# Substitutions in a minibinder against phosphocarrier protein HPr

The target is HPr from Hyphomicrobiales, a member of a family of small bacterial proteins that carry phosphoryl groups between partners.

Target sequence: MTSGLRIEKQEPEPLPEPSKVNCQTEVEVKHGVGLHARPSVTFTRLAKSFPCSIEIAVNGSDVWLNGKSIIKIMGARIRKGSILRIRANGILAEEAIRALKELIERNFDEEKKHGRTA

Starting minibinder, 64 residues: SFPDQFDEQSPDYKRPKRQFEDAVDAIVAAAEAGIGGLTGADVQRRVARSFDRIKRSLLRAKAQ

Predicted complex (target, then binder):
């Protein structure tokens, strides 16, 4: 039963996987120490700015963590070299995926890191 | 491992989780406001310390 009190078509949030719920990407964490405290804060704040659901899976794990949960992200102890799968579903899902992947590739906007190209 | 067994919806973890999230928000807000000149390294250290305290609190709450 629809909530007929919504506005117009009201972007029906749960587009099940059948259509184009294929908003997923893969990115390697190249940050010097991984998603420690500050990178985890930066990641989850960006994820929270999007209305869609966002989840991550680390190194091929079949456990999907809430990407908006700072405690789950920090507790995963994501290290340098980890491969993250990021999936999103809902409004702005593709934008969220791109923004989060870009954030990870830019090392969370941290310039001072060891091991940058010589 | 603590996080892979942590159910965010569990009553045993709701308050410690909220407490940690509030601490993180306060640290970030202070850094964004320029209070005390917090750097990225300061945020890193303070959030890590808060996480360690919450992790210990969660482990204590589950003890028996």
């Amino acid at each position: 039963m629809t909530s007929g009190l919504r506005i117009e078509k009201q972007e029906p949030e749960p587009l099940p996987e059948p259509s184009k719920v294929n908003c997923q990407t893969e990115v390697e964490v190249k940050h010097g120490v991984g998603l420690h405290a500050r990178p985890s804060v930066t990641f989850t704040r960006l994820a929270k700015s999007f209305p869609c659901s966002i989840e991550i899976a680390v190194n091929g794990s079949d456990v999907w963590l809430n990407g908006k949960s700072i405690i789950k992200i920090m507790g995963a102890r994501i290290r340098k070299g980890s491969i993250l799968r990021i999936r999103a579903n809902g409004i702005l899902a593709e934008e969220a995926i791109r923004a989060l992947k870009e954030l990870i590739e830019r090392n969370f906007d941290e310039e001072k890191k060891h091991g940058r190209t010589a | 491992s603590f996080p892979d067994q942590f159910d965010e919806q569990s009553p045993d973890y709701k308050r410690p989780k909220r407490q940690f999230e509030d601490a993180v928000d306060a640290i970030v807000a202070a850094a964004e406001a320029g209070i005390g000149g917090l750097t990225g390294a300061d945020v890193q250290r303070r959030v890590a310390r808060s996480f360690d305290r919450i992790k210990r609190s969660l482990l204590r709450a589950k003890a028996q």

The site on HPr is mostly helical. One stretch presents A37, R38, P39, V41 and R45, another presents I70, I71, K72, M74 and G75, and loops add H36 and E110. All structures and effects on binding described here come from computer modelling and have not been measured. Each variant is made from the best design so far and compared with it.

Variant 1. Two substitutions, G40→P and A48→Q, are made in helix 2 of the starting binder, which cannot be placed on HPr reliably enough to assign contacts. The pair is predicted to boost binding and is carried forward. P40 lies against target R38, while Q48 only grazes target A37 and M74. Exchanging flexible glycine for proline may steady the beginning of the helix, but neither substitution is tested alone, so the credit cannot be divided.

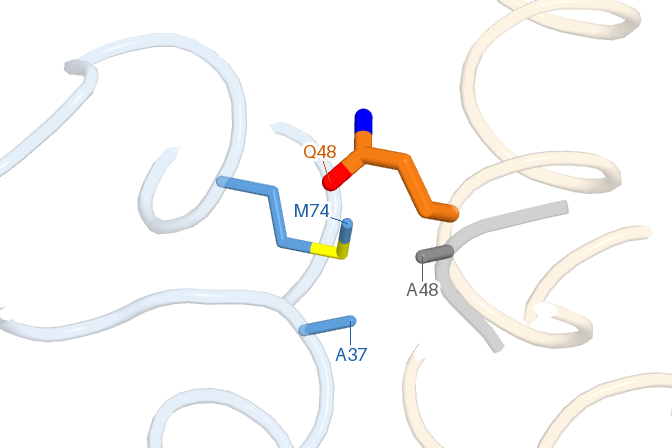
Binder A48→Q beside target A37 and M74, with the old side chain in gray, the new one in orange and target residues in blue. Here and below, any dashes link polar atoms that lie close in one sampled model; some don't hold up in repeat predictions, and the text doesn't count them.

Variant 2. I54→F replaces a helix 2 isoleucine that only just reaches target I71. The result is a far better predicted binder, and F54 is kept. The phenyl ring packs against I71, suggesting that a longer nonpolar side chain closes a gap. Elsewhere, binder E8 gains a salt bridge to target K72, while binder P3 loses its packing on target L65 and G75 and its backbone hydrogen bond to K72. Some of the effect may come from this rearrangement.

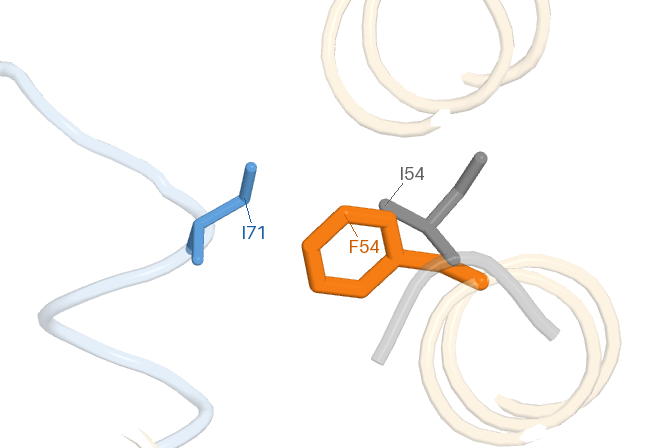
Binder I54→F, shown with target I71.

Variant 3. In helix 1, K17→A shortens a lysine that rests on target I71. This is predicted to strengthen binding, and A17 joins the best design so far. The alanine makes little contact with I71, and binder V24 loses its contact with target I70, so added packing does not explain the gain. One possibility is that removing a charge from the edge of a hydrophobic patch makes the patch easier to bury.

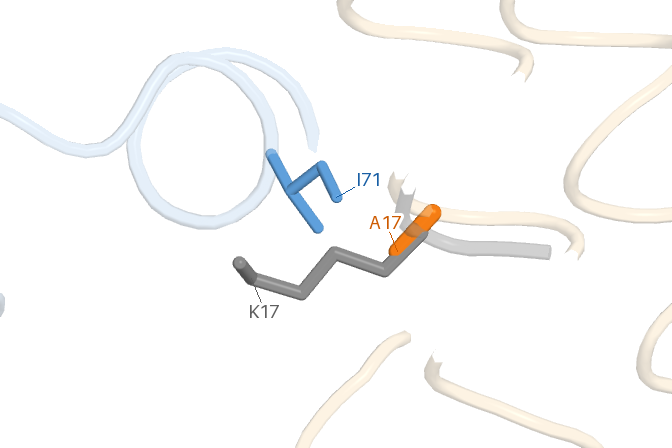
Binder K17→A next to target I71.

Variant 4. F54→Y adds a hydroxyl to the binder ring that sits on target I71. The substitution is predicted to diminish binding, so F54 stays. Tyrosine still packs on I71, and the contacts show no clear cause. Its hydroxyl may be partly shielded from water without finding a hydrogen-bond partner in return.

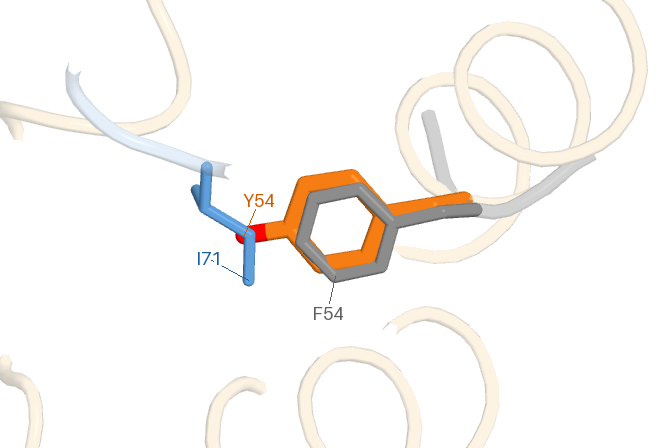
Binder F54→Y with target I71.

Variant 5. V43→D puts an acidic residue in helix 2, where valine packs against target R38. The variant is a poorer predicted binder and is set aside. Aspartate hardly contacts R38 and forms no salt bridge with it, although binder S1 picks up a hydrogen bond to the backbone of target G75. Arginine has a hydrocarbon stem as well as a charged tip, and nonpolar packing seems to serve better here than an opposite charge.

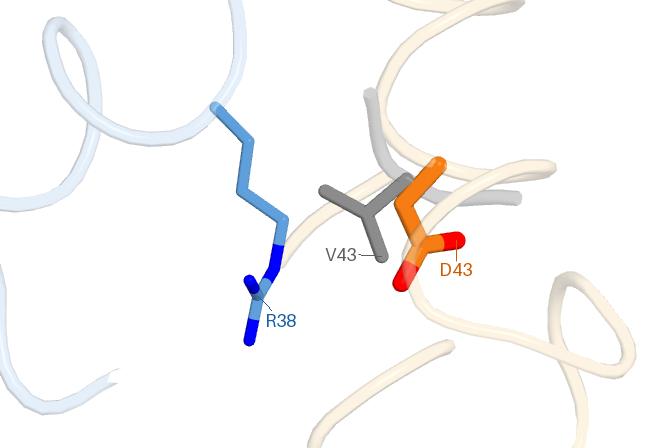
Binder V43→D beside target R38.

Variant 6. The helix 1 residue F20 spans target I70 and I71, and F20→V exchanges its ring for a small branched side chain. This is predicted to weaken binding greatly, and F20 is retained. Valine reaches I71 but no longer I70. Hydrophobic character alone appears insufficient, probably because the side chain must be large enough to cover both isoleucines.

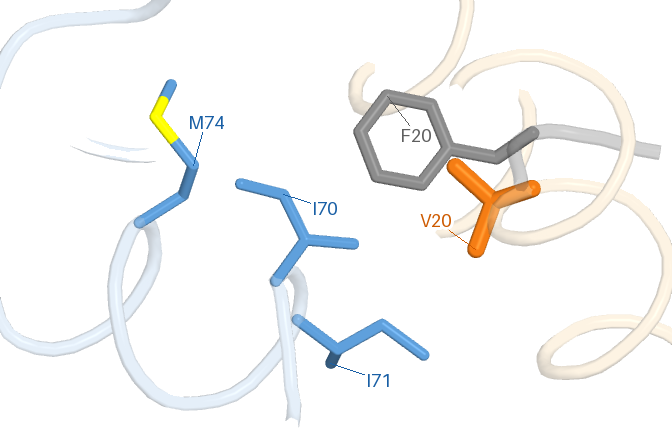
Binder F20→V with target I70, I71 and M74.

Variant 7. F54→W swaps the binder's phenyl ring on target I71 for an indole. The substitution is predicted to be strongly deleterious and is not kept. Tryptophan also packs on I71, so simply making that contact is not enough. Taken with the tyrosine result, this suggests a space that fits phenylalanine but accepts extra bulk or a polar group poorly.

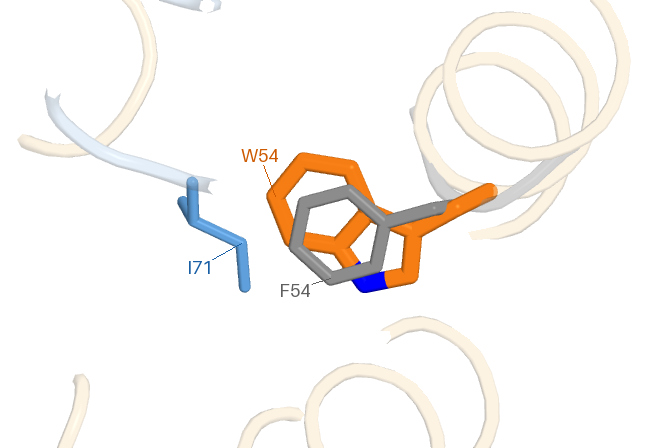
Binder F54→W alongside target I71.

Variant 8. D4→E lengthens an acidic residue in the binder's N-terminal loop that has no lasting contact with HPr. The change is predicted to be neutral, and D4 remains. Glutamate does not engage the target either, as might be expected when the same charge is left facing solvent.

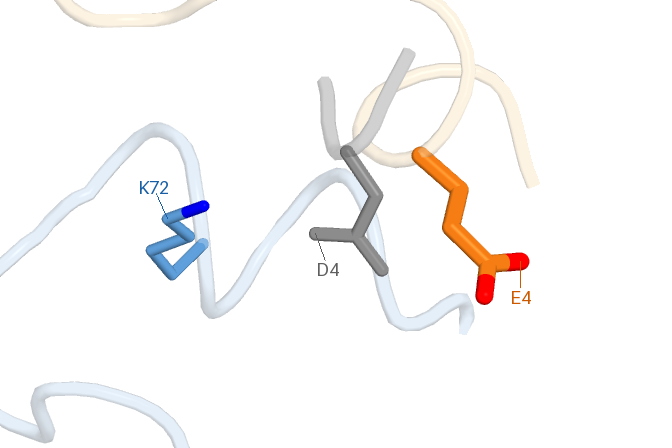
Binder D4→E, shown with target K72.

Variant 9. F51→I alters a helix 2 phenylalanine that lies across target I71 and M74. The variant is a far poorer predicted binder and is dropped. The binder can no longer be positioned with confidence, so no contacts can be assigned to I51. The ring probably anchors the hydrophobic center of the interface in a way that the shorter, branched isoleucine cannot.

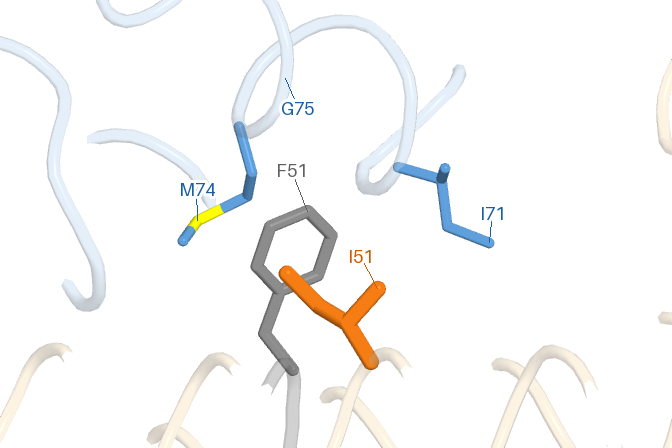
Binder F51→I with target I71, M74 and G75.

Variant 10. In the N-terminal loop, P3→F replaces a proline that now only brushes target K72. This is predicted to be beneficial, and F3 is carried forward. The new ring packs on target I71 and G75. Because glycine has no side chain, it leaves an open patch on a helix, and the ring plausibly covers this patch while helping to bury I71.

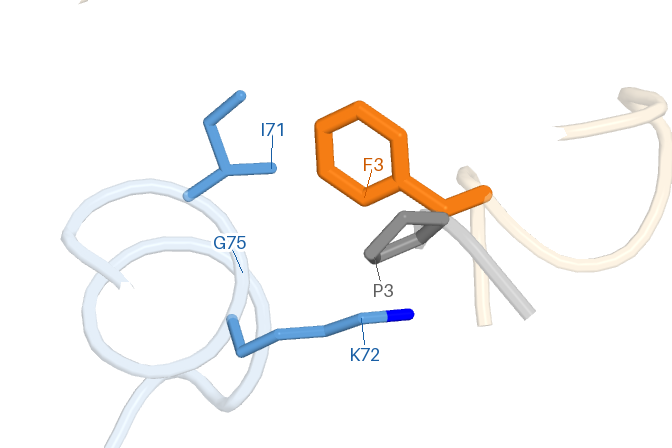
Binder P3→F near target I71, K72 and G75.

Variant 11. V43→S and Q44→Y are made together in helix 2. V43 packs on target R38, while Q44 lies against target H36, A37 and R38 and hydrogen-bonds to H36 and the R38 backbone. The pair is predicted to weaken binding, and neither is kept. S43 has no stable contact, and Y44 packs on target A37, R38 and V41 without either hydrogen bond. Binder V24 also parts from target V41, and binder P40 from R38. The missing hydrogen bonds are a plausible cause, but the effects of the two substitutions cannot be separated.

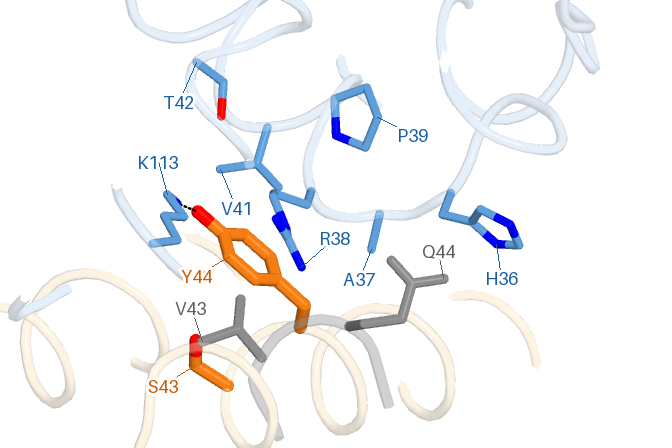
Binder Q44→Y and V43→S with target residues including H36, A37, R38 and V41.

Variant 12. V43→W places a much larger side chain where the binder's valine meets target R38. It is predicted to diminish binding, so V43 stays. Tryptophan reaches both R38 and target V41, but the neighboring binder Q44 loses its packing on target A37 and its hydrogen bond to the R38 backbone. The bulk seems to gain surface at the cost of a well-placed polar contact.

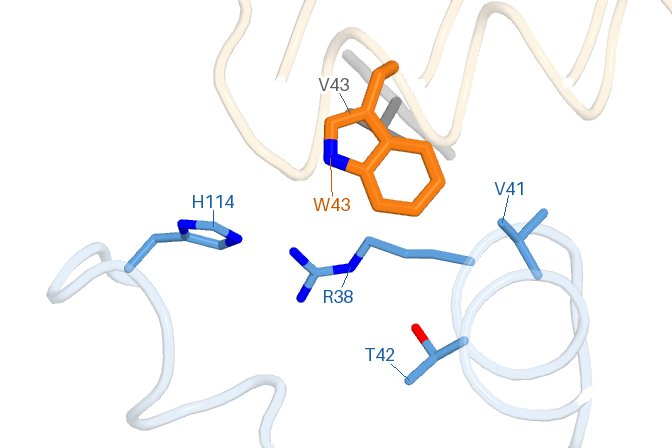
Binder V43→W with target R38, V41, T42 and H114.

Variant 13. A41→F enlarges a helix 2 alanine that makes no consistent contact with HPr. Predicted binding is essentially unchanged, and the binder keeps A41. Phenylalanine finds no steady partner either, presumably because this position points away from the site.

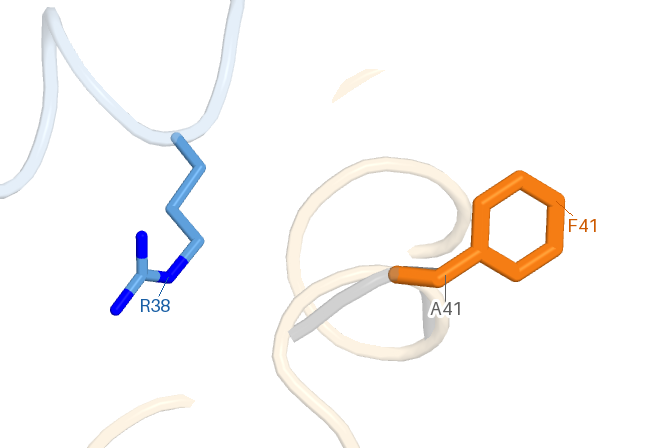
Binder A41→F, shown with target R38.

Variant 14. F54→S trades the binder ring on target I71 for a small polar side chain. This is predicted to weaken binding sharply, and F54 is again retained. Serine does not hold any contact with HPr. New contacts appear elsewhere (binder A17 with target I71, binder F20 with target M74, and a salt bridge from binder E21 to target K48), but they do not compensate. The comparison with isoleucine, tyrosine, tryptophan and serine suggests that position 54 needs both the size and the nonpolar surface of phenylalanine.

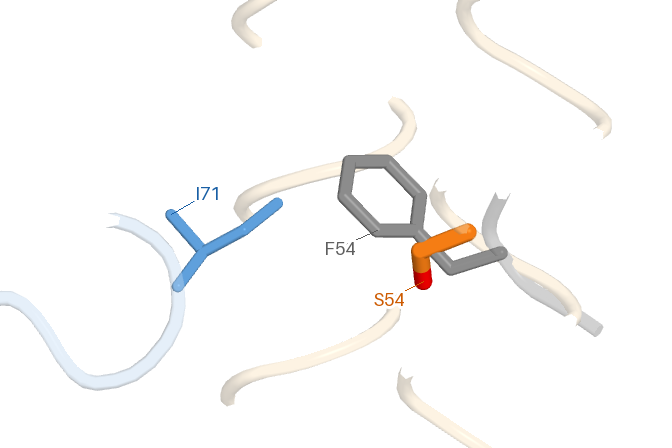
Binder F54→S and target I71.

Variant 15. V24→L adds a carbon and moves the branch point of a helix 1 side chain that packs on target V41. The result is a much poorer predicted binder, so V24 remains. Leucine contacts target I70 instead of V41. It may not fit the space that valine occupies, a reminder that a chemically conservative substitution can be a large change in shape.

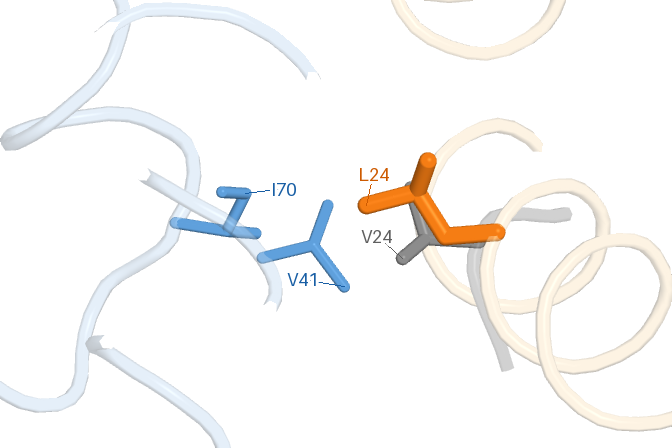
Binder V24→L with target V41 and I70.

Variant 16. E32→V replaces a helix 1 glutamate that forms a salt bridge with target R45. The substitution is predicted to be neutral and is not adopted. Valine loses the bridge and makes no steady contact in its place. The ion pair probably contributes little, as is common when water competes for both charges.

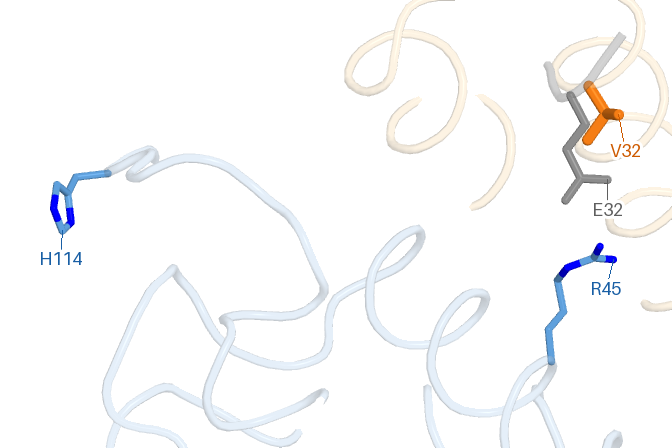
Binder E32→V with target R45 and H114.

Variant 17. L38→K introduces a charge in the loop between the binder's helices, at a leucine with no persistent target contact. Predicted binding stays about the same, and L38 is left in place. Lysine also stays free of HPr, suggesting that this position lies outside the working interface.

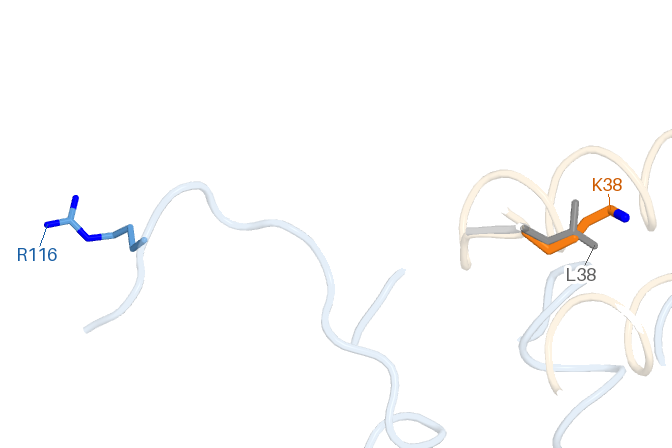
Binder L38→K, shown with target R116.

The best design overall is variant 10, which carries P3→F, K17→A, G40→P, A48→Q and I54→F. It is a far better predicted binder than the start, and its interface is modelled with confidence.

Final sequence: SFFDQFDEQSPDYKRPARQFEDAVDAIVAAAEAGIGGLTPADVQRRVQRSFDRFKRSLLRAKAQ

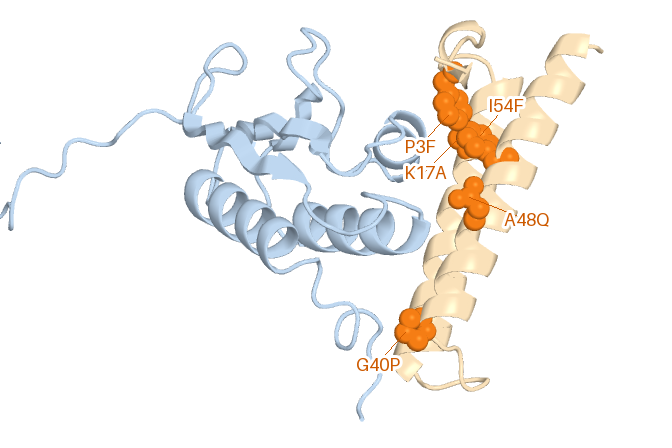
The final complex, with HPr in pale blue, the binder in pale orange and the side chains that differ from the start as orange spheres.

Against this target, the predictions favor a cluster of phenylalanines over the hydrophobic patch formed by HPr I70, I71, M74 and G75. In the final model, binder F20 covers I70 and I71, F51 lies on M74, F54 on I71, and F3 on I71 and G75. The smaller residues tried at binder positions 20, 51 and 54 all carry a large predicted cost, and tyrosine and tryptophan are also disfavored at 54. Beside this cluster, alanine is preferred to lysine at position 17.

Along the other stretch of the site, the predictions favor compact nonpolar side chains around a hydrogen-bonding glutamine. Binder V24 meets target V41, binder V43 meets target R38, and binder Q44 bonds to target H36 and the R38 backbone. Binder P40 (on target R38), V28 (on target R45) and V47 (on target A37, V41 and M74) complete the surface, though none is varied alone. The substitutions tried at binder positions 4, 32, 38 and 41 make little predicted difference. The predictions argue against shrinking the aromatic anchors, enlarging the valines at 24 and 43, placing an acid at 43, and disturbing the hydrogen bonds of Q44.